Researcher: The target is a DUF4258 domain-containing protein from a Bacillota bacterium: MISEAFIRTCAKHDRLVLSKHALHKMSKEGITYEQVREAIVSGGVMETQHFGKDTKVLFQQGGDRGPEFYVVVAACDPPDVVTVCRVWEDVWALSGQTLKRR

The starting antibody Fv is: VH: EVQLVESGGGLMRPGGSLKLSCAASGFTFSDSSMSWVRQTPEKRLEWVAYISSDGGRTYYADTEKGRFTISRDNAKNTLYLQLSSLKIEDTAMYYCVREGSPGSRDFYWGQGTSVTVSS VL: DIKMTQSPSSMYASLGERVTFTCKASQDIHKQVSWFQQRPGKSPKTLIYRADKLKDGVPSRFSGSGSGQDYSLTISSLEYEDMGVYFCLQDILVLQTFGGGTKLELK

Co-folded model of the target and the binder:
């Protein structure tokens, strides 16, 4: 089983792959690879999504100004950045330091 | 020390089949994702296939999609590549590649096994 | 797909010269570049990973640099044993692609 800790370790050492969709979203939104990597290394986990054997972990952007985006990572080897998404306030609300689905 | 020893190459006719093996030692094979990379007679390197550490995910280059199957036996520390419907352009040296160590992305290459496809 | 373009395909240099290899990606690959050396008759060996990280055991005369789409490998002072072909690789996608290689020959 691929753990959150495994994913964060991989990100710390640049052992990630990114989907073409994620690369496109990053370019379009002006989100850098380093921002994505940092979100996975130290960002809070918003949600873990299970669909059969497929697991995705959602990592929020860290930092003092609150998260503006989150990163969707497939729990596999290597971890696969599936997409990056803007935080929309009508879908997500900040509960303490962590975004929660409304 | 990481060691990767490929075998099973040979001379084949177009349309034939061949199974390559790679014996791994010097690392925890079941924790490592693996790939096959080939080098053509023109010396170009081409990634062929990838398999995750548990065997649950595989990826293939478009050029051999549907013709090649990557697999692994973690109990035997062995990686495989089943080549089918061989074409002349599949002629190459086939390398077994470990995709880095845990937490690092660097490659360890085997010595290769030669596959020649000719009529 | 991400194309990696290496140029030139071959070069000649003298012992002690500074030699630079270049590799251009068809899109931003965020420093996810490895460099390999293949000596005559041998399998490839990793020199550099993540664009600028020297693999343990590789001589310090090798260095890597670059960002975005443009990456380079430099030998600060060429030694006889550096003869061979040098390849770059992007591994930001699962579908990895190699550059065409640059053959280095000594004058």
């Amino acid at each position: 089983m691929i753990s959150e800790a495994f994913i964060r370790t991989c990100a710390k050492h640049d052992r990630l792959v990114l989907s073409k969709h994620a690369l496109h979203k990053m370019s379009k939104e002006g989100i850098t690879y380093e921002q994505v990597r940092e979100a996975i290394v130290s960002g809070g986990v918003m949600e873990t999504q299970h669909f059969g054997k497929d697991t995705k972990v959602l990592f929020q952007q860290g930092g003092d100004r609150g998260p503006e985006f989150y990163v969707v990572v497939a729990a596999c080897d290597p971890p696969d950045v599936v997409t990056v998404c803007r935080v929309w306030e009508d879908v997500w609300a900040l509960s303490g330091q962590t975004l929660k689905r409304r | 020390e990481v060691q990767l020893v490929e075998s099973g190459g040979g001379l084949m006719r177009p349309g034939g089949s061949l199974k390559l093996s790679c014996a791994a030692s010097g690392f925890t094979f079941s924790d490592s994702s693996m790939s096959w990379v080939r080098q053509t007679p023109e010396k170009r390197l081409e990634w062929v296939a990838y398999i995750s550490s548990d065997g649950g995910r595989t990826y293939y280059a478009d050029t051999e999609k549907g013709r090649f199957t990557i697999s692994r036996d973690n109990a035997k520390n062995t990686l495989y590549l089943q080549l089918s419907s061989l074409k002349i352009e599949d002629t190459a040296m086939y390398y077994c590649v470990r995709e880095g160590s845990p937490g690092s992305r660097d490659f360890y290459w085997g010595q290769g096994t030669s596959v020649t496809v000719s009529s | 797909d991400i194309k990696m373009t290496q140029s030139p395909s071959s070069m000649y240099a003298s012992l002690g010269e500074r030699v630079t290899f270049t590799c251009k990606a068809s899109q931003d690959i965020h420093k996810q570049v490895s460099w390999f050396q293949q000596r005559p008759g041998k399998s490839p060996k990793t020199l550099i990973y993540r664009a600028d990280k020297l693999k343990d055991g590789v001589p310090s005369r090798f260095s890597g640099s670059g960002s975005g789409q443009d990456y380079s490998l430099t030998i600060s002072s060429l030694e006889y044993e550096d003869m061979g072909v040098y390849f770059c690789l992007q591994d930001i996608l699962v579908l990895q692609t190699f550059g065409g290689g640059t053959k280095l020959e000594l004058k």

Modeller: All structures here are computer models, and every effect on binding is predicted from them rather than measured.

Researcher: Numbering each chain sequentially, with H: and L: for the antibody and no prefix for the target, what does H:P102L do in CDR-H3?

Modeller: It ranks lower than the start. H:Pro102 only grazes Arg15, yet the leucine mutant cannot be placed reliably on the target. Proline's rigid ring may help shape the loop.

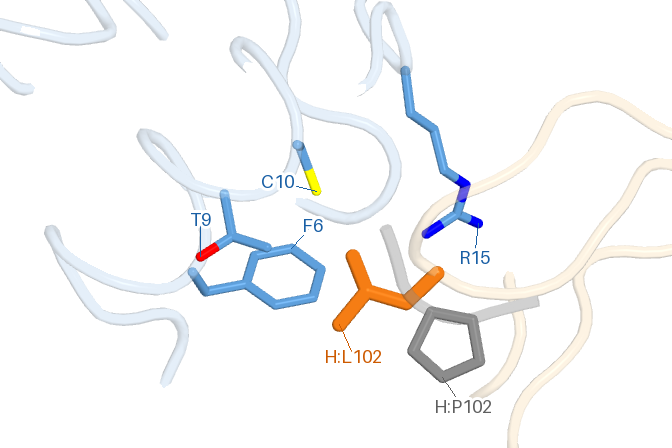
H:P102L near Phe6, Thr9, Cys10 and Arg15, with the old side chain gray, the new one orange and target residues blue. The close-ups each come from a single predicted structure, whose polar contacts are dashed; the text counts only contacts that most of the models share.

Researcher: What about H:R57N in CDR-H2?

Modeller: That is predicted to be damaging. H:Arg57 forms a salt bridge with the target's Asp54 and rests against Cys76. Neutral asparagine cannot keep that charge pairing, which may be why no dependable binding mode emerges.

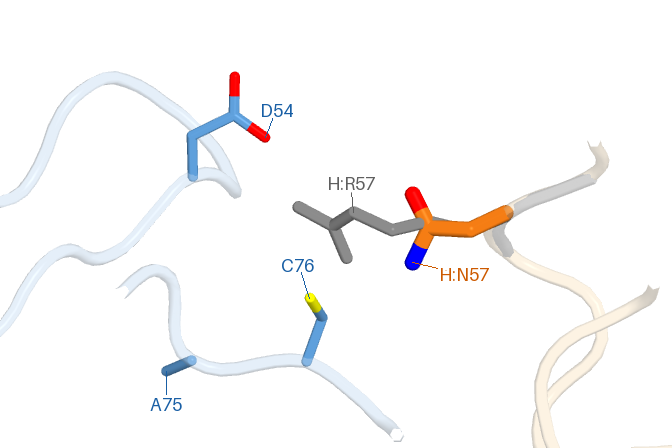
H:R57N laid onto the earlier pose, beside the target's Asp54, Ala75 and Cys76.

Researcher: And H:G103P in CDR-H3, with L:L93G and L:L95Q in CDR-L3?

Modeller: The mutant scores below the start, and its placement is uncertain. Originally, H:Gly103 skims Thr9 and His13, L:Leu93 lies against Lys20 and Leu23, and L:Leu95 has no consistent partner. Lost packing or altered loop flexibility could be responsible.

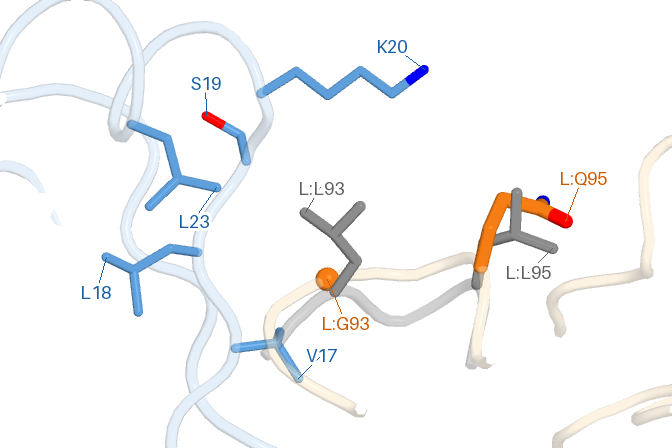
L:L93G and L:L95Q overlaid on the earlier pose, near Val17, Lys20 and Leu23.

Researcher: How does H:R57S fare alongside L:H30N in CDR-L1?

Modeller: Predicted affinity is lower, so the start remains the current lead. The pair removes the arginine that pairs with Asp54 and the histidine ring that meets Tyr33. The resulting complex is uncertain, and either loss might matter.

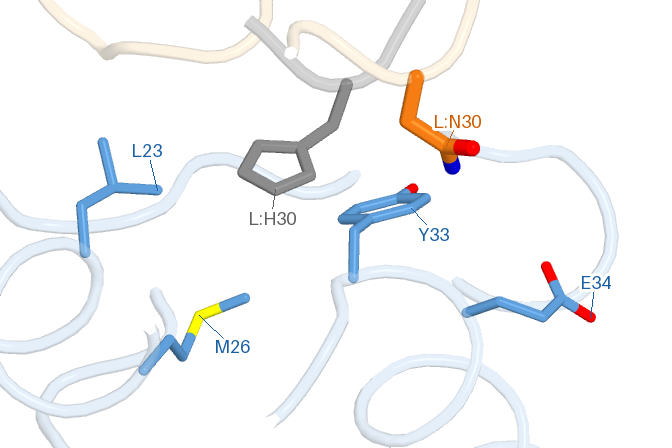
L:H30N with Leu23, Met26, Tyr33 and Glu34.

Researcher: What happens with L:H30W and L:Q32K, both in CDR-L1?

Modeller: This mutant ranks far higher and becomes the current lead. Both old residues lean on Tyr33 alone. The larger L:Trp30 covers Leu23, Met26 and Tyr33, a hydrophobic patch on the target's helices. L:Lys32 keeps the Tyr33 contact, forms a salt bridge with Asp14 and hydrogen-bonds to the backbone of Asp14 and Leu16. Both plausibly help, but their contributions cannot be separated.

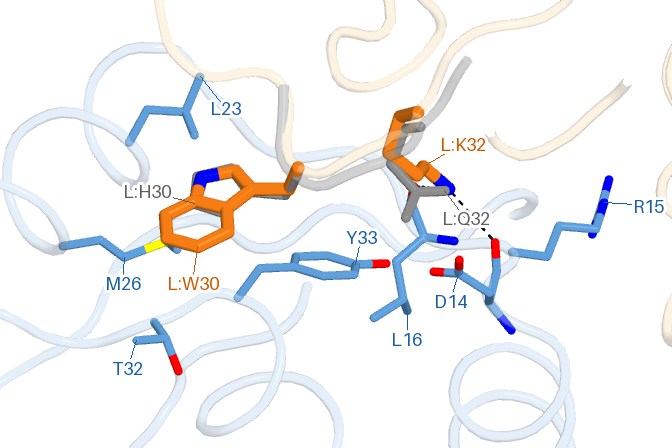
L:H30W and L:Q32K among Asp14, Leu16, Leu23, Met26 and Tyr33.

Researcher: From there, what does H:R105Q do in CDR-H3?

Modeller: It is predicted to be tolerated, ranking about level, and is not kept. Arginine brushes His13, whereas glutamine hydrogen-bonds to the Asp14 backbone. That bond may merely replace one to water.

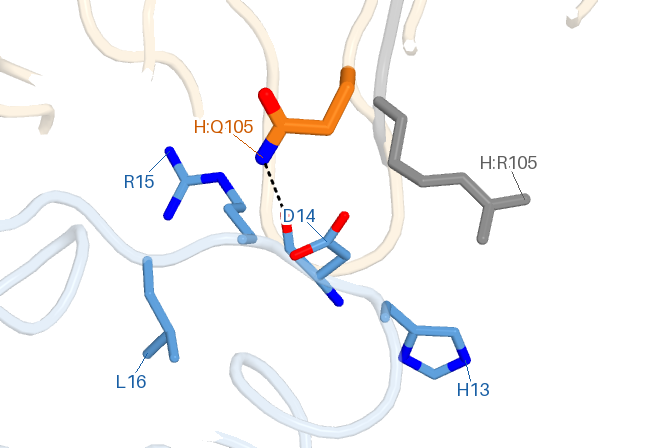
H:R105Q beside His13, Asp14, Arg15 and Leu16.

Researcher: And H:Y50F in CDR-H2, combined with L:K32Y?

Modeller: Predicted affinity is far lower, with no trustworthy arrangement of the complex. H:Tyr50 hydrogen-bonds to the Asp77 backbone and sits against Pro78, and phenylalanine lacks its hydroxyl. Replacing L:Lys32 removes the amino group that engages Asp14 and Leu16. Either polar loss could explain the fall.

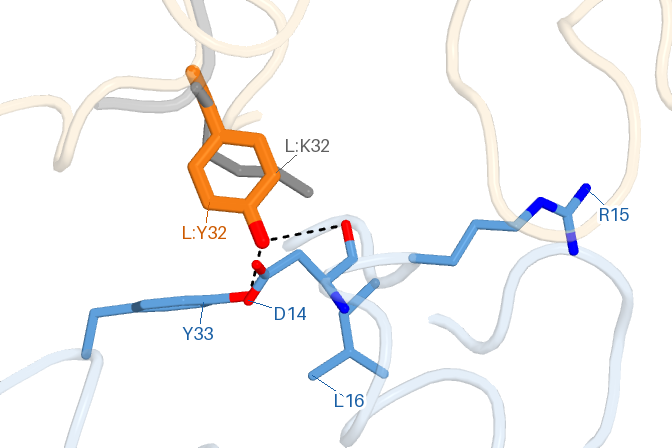
L:K32Y with Asp14, Arg15, Leu16 and Tyr33.

Researcher: What about L:L93T?

Modeller: It scores above the current lead and takes its place. Leucine presses against Lys20 and Leu23, while threonine only skims Val17, Leu18 and Leu23. Neighbouring L:Val94 also loses its packing against Val17. These lighter contacts do not explain the gain, though a small, branched residue may suit the loop's shape.

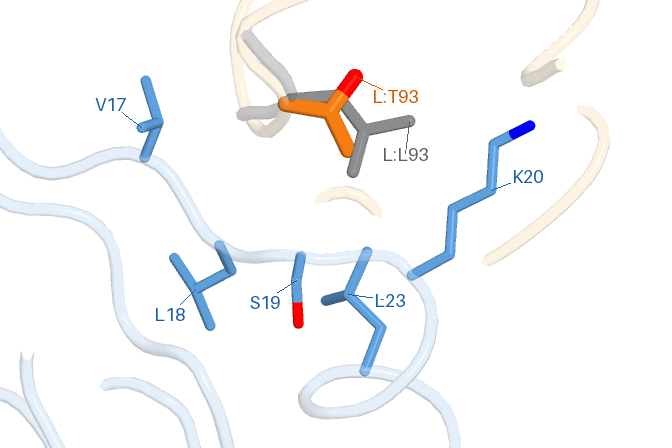
L:L93T near Val17, Leu18, Lys20 and Leu23.

Researcher: How do H:S32Y in CDR-H1, H:R57N and H:R105K do together?

Modeller: They are predicted to be advantageous, and all are carried forward. H:Lys105 forms a salt bridge with Asp14, where arginine had only glancing contact with Asp14 and Arg15. H:Asn57 stays against Cys76 and adds a hydrogen bond to the Asp77 backbone. Neither H:Ser32 nor H:Tyr32 consistently reaches the target.

H:R57N alone ranks lower on the starting design, but by this stage the arginine no longer pairs with Asp54, so replacing it may cost less. No single substitution can take the credit.

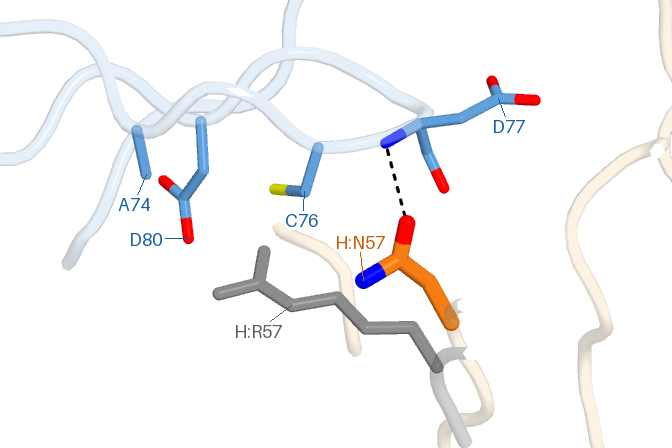
H:R57N beside Ala74, Cys76, Asp77 and Asp80.

Researcher: What of H:G100D and H:S104R in CDR-H3, plus L:V94A?

Modeller: The ranking hardly moves, and the current lead stays. H:Asp100 meets Arg15 more closely than glycine does, H:Arg104 loses serine's faint contact with it, and L:Ala94 grazes Val17 just as valine does. Hydrogen bonds appear between H:Tyr50 and Arg15 and between H:Lys105 and the Asp14 backbone, but the H:Ser101 backbone loses its bond to Arg15. Gains and losses may cancel.

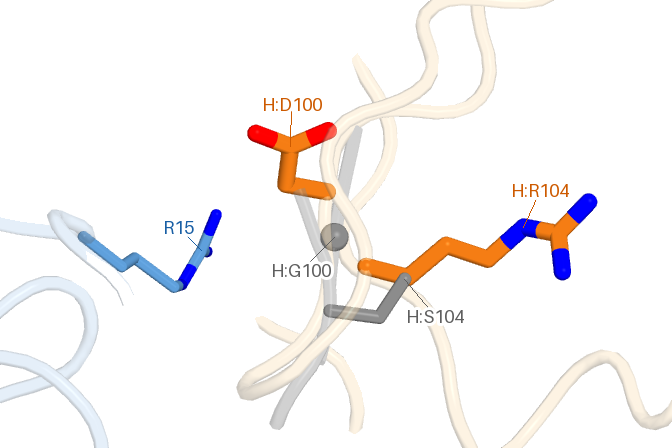
H:G100D and H:S104R with Arg15.

Researcher: And L:I92T in CDR-L3?

Modeller: It ranks far lower. L:Ile92 makes a backbone-to-backbone hydrogen bond with Leu18 and nestles against Leu18 and Leu23. With threonine, the antibody has no reliable placement, suggesting that a smaller, polar side chain fits this hydrophobic spot poorly.

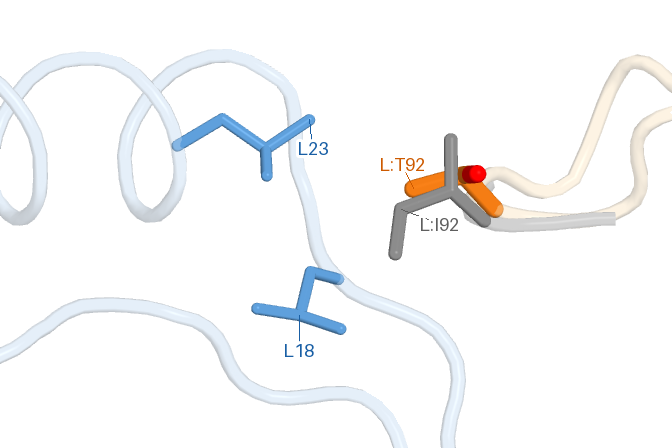
L:I92T superimposed on the earlier pose, beside Leu18 and Leu23.

Researcher: What does H:Y50H do?

Modeller: Predicted affinity is lower. Histidine preserves the hydrogen bond to the Asp77 backbone and the Pro78 contact, but loses tyrosine's packing against Asp77. The larger ring probably covers this target loop better.

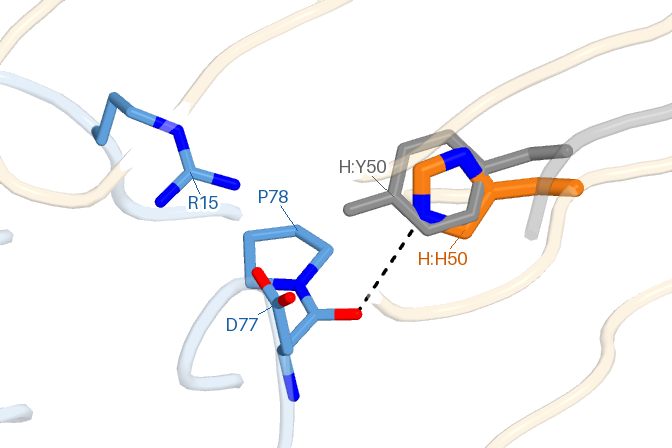
H:Y50H with Arg15, Asp77 and Pro78.

Researcher: How about H:G100E, H:G103A and L:T93L?

Modeller: Together they score below the current lead. H:Glu100 still only brushes Arg15, H:Ala103 loses glycine's light contact with Thr9 and His13, and L:Leu93 exchanges threonine's faint contacts for packing against Ser19 and Lys20. Elsewhere, the hydrogen bonds linking H:Tyr50 to Asp77 and H:Ser101 to Arg15 disappear, as does H:Pro102's contact with Phe6. The added bulk may shift the loops.

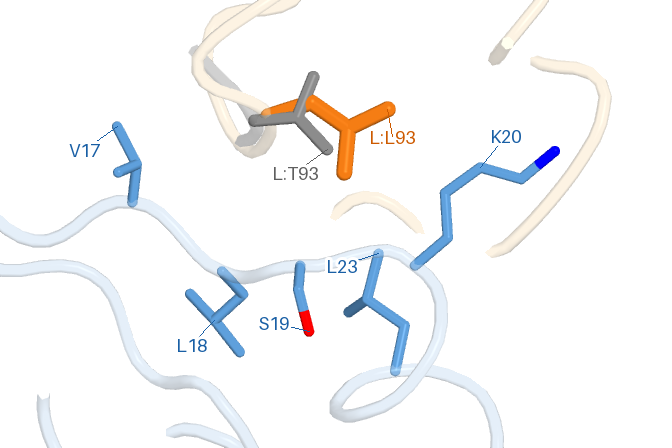
L:T93L near Val17, Ser19, Lys20 and Leu23.

Researcher: And L:T93G alone?

Modeller: That is predicted to be highly damaging, and no convincing complex forms in the model. Threonine's contacts with Val17, Leu18 and Leu23 seem too slight to explain this. Glycine may instead loosen the loop that positions L:Ile92.

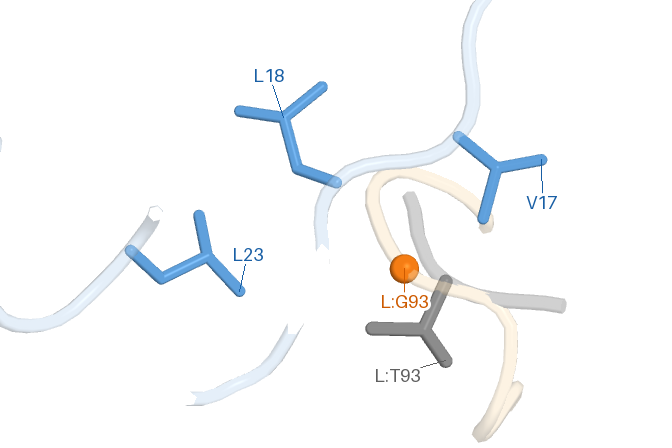
L:T93G with Val17, Leu18 and Leu23.

Researcher: What happens with L:I92V?

Modeller: It scores far below the current lead. Valine keeps the backbone bond to Leu18 and still meets Leu18 and Leu23, though L:Arg50 in CDR-L2 loses its salt bridge with Asp14. The local contacts do not account for so large a drop. Since threonine also fares badly, isoleucine's extra carbon may be needed for a snug fit.

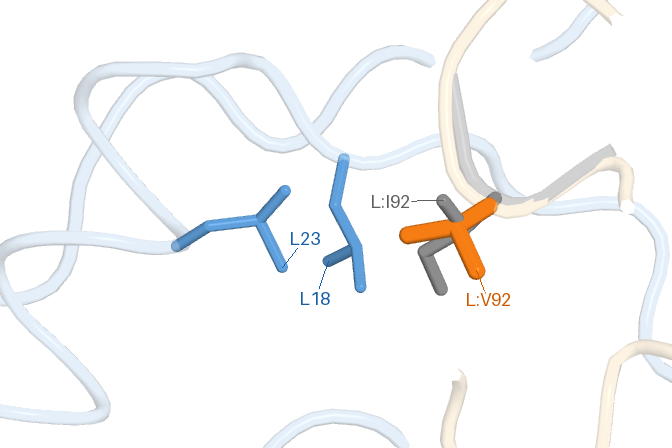
L:I92V beside Leu18 and Leu23.

Researcher: What about H:Y50P and H:D54T in CDR-H2, with L:K32I?

Modeller: The mutant ranks far lower, and its binding geometry is unresolved. H:Asp54 has no regular target contact to lose. Proline and isoleucine, however, cannot reproduce the hydrogen bonds that H:Tyr50 and L:Lys32 make to the target's backbone, so those substitutions are the likelier causes.

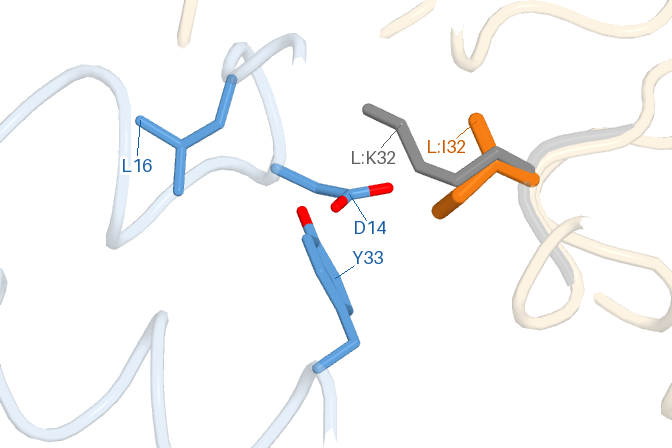
L:K32I laid onto the earlier pose, near Asp14, Leu16 and Tyr33.

Researcher: And H:Y59W in CDR-H2, with L:R50Q?

Modeller: Predicted affinity is much lower. H:Trp59 settles against Cys76, Asp77 and Pro78, which tyrosine only skims, and H:Tyr50 gains a hydrogen bond to Arg15. But L:Gln50 merely grazes His13 and Asp14, giving up arginine's packing and salt bridge with Asp14. That loss may outweigh both the new contacts and the removal of a positive charge near Arg37, although the tryptophan could also be at fault.

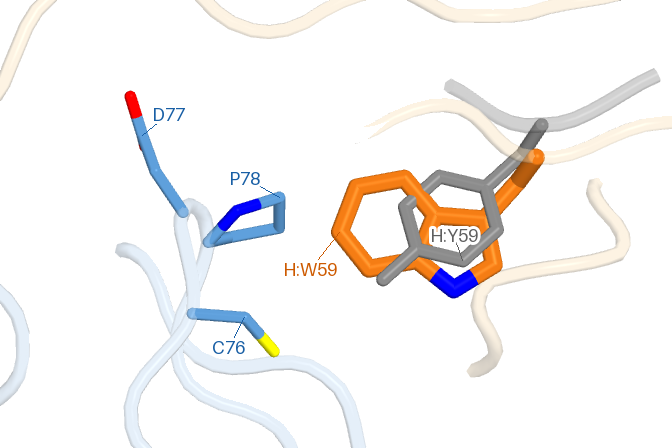
H:Y59W with Cys76, Asp77 and Pro78.

Researcher: Which design ranks highest overall?

Modeller: The one carrying H:S32Y, H:R57N, H:R105K, L:H30W, L:Q32K and L:L93T. It ranks far above the start, and its interface is predicted with confidence: VH: EVQLVESGGGLMRPGGSLKLSCAASGFTFSDYSMSWVRQTPEKRLEWVAYISSDGGNTYYADTEKGRFTISRDNAKNTLYLQLSSLKIEDTAMYYCVREGSPGSKDFYWGQGTSVTVSS VL: DIKMTQSPSSMYASLGERVTFTCKASQDIWKKVSWFQQRPGKSPKTLIYRADKLKDGVPSRFSGSGSGQDYSLTISSLEYEDMGVYFCLQDITVLQTFGGGTKLELK

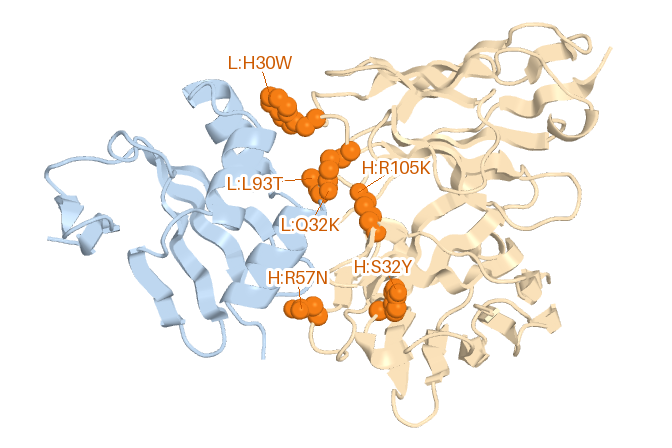
The final complex, with the target pale blue, the binder pale orange and side chains that differ from the start as orange spheres.

Researcher: So what does this target want from a binder?

Modeller: The predictions favor well-fitted hydrophobic side chains: L:Ile92 against Leu18 and Leu23, with its backbone bonded to Leu18, and L:Trp30, which ends up against Met26, Thr32 and Tyr33. Around Asp14 they favor positive residues, with L:Arg50 and H:Lys105 forming salt bridges and L:Lys32 bonding to the backbone of Asp14 and Leu16.

The loop from Cys76 to Pro78 suits side chains that both pack and hydrogen-bond, as H:Tyr50 and H:Asn57 do. H:Pro102 covers Phe6, Thr9 and Cys10, while H:Ser33 and the H:Ser101 backbone hold Arg15. L:Thr93 is preferred to leucine or glycine, and is the only retained substitution whose benefit shows in isolation.

The predictions argue against shrinking L:Ile92 or H:Tyr50, swapping H:Pro102 for leucine, or replacing L:Thr93 with glycine. Combined mutants also suggest keeping the charges on L:Lys32 and L:Arg50, since extra contacts elsewhere need not make up for their loss.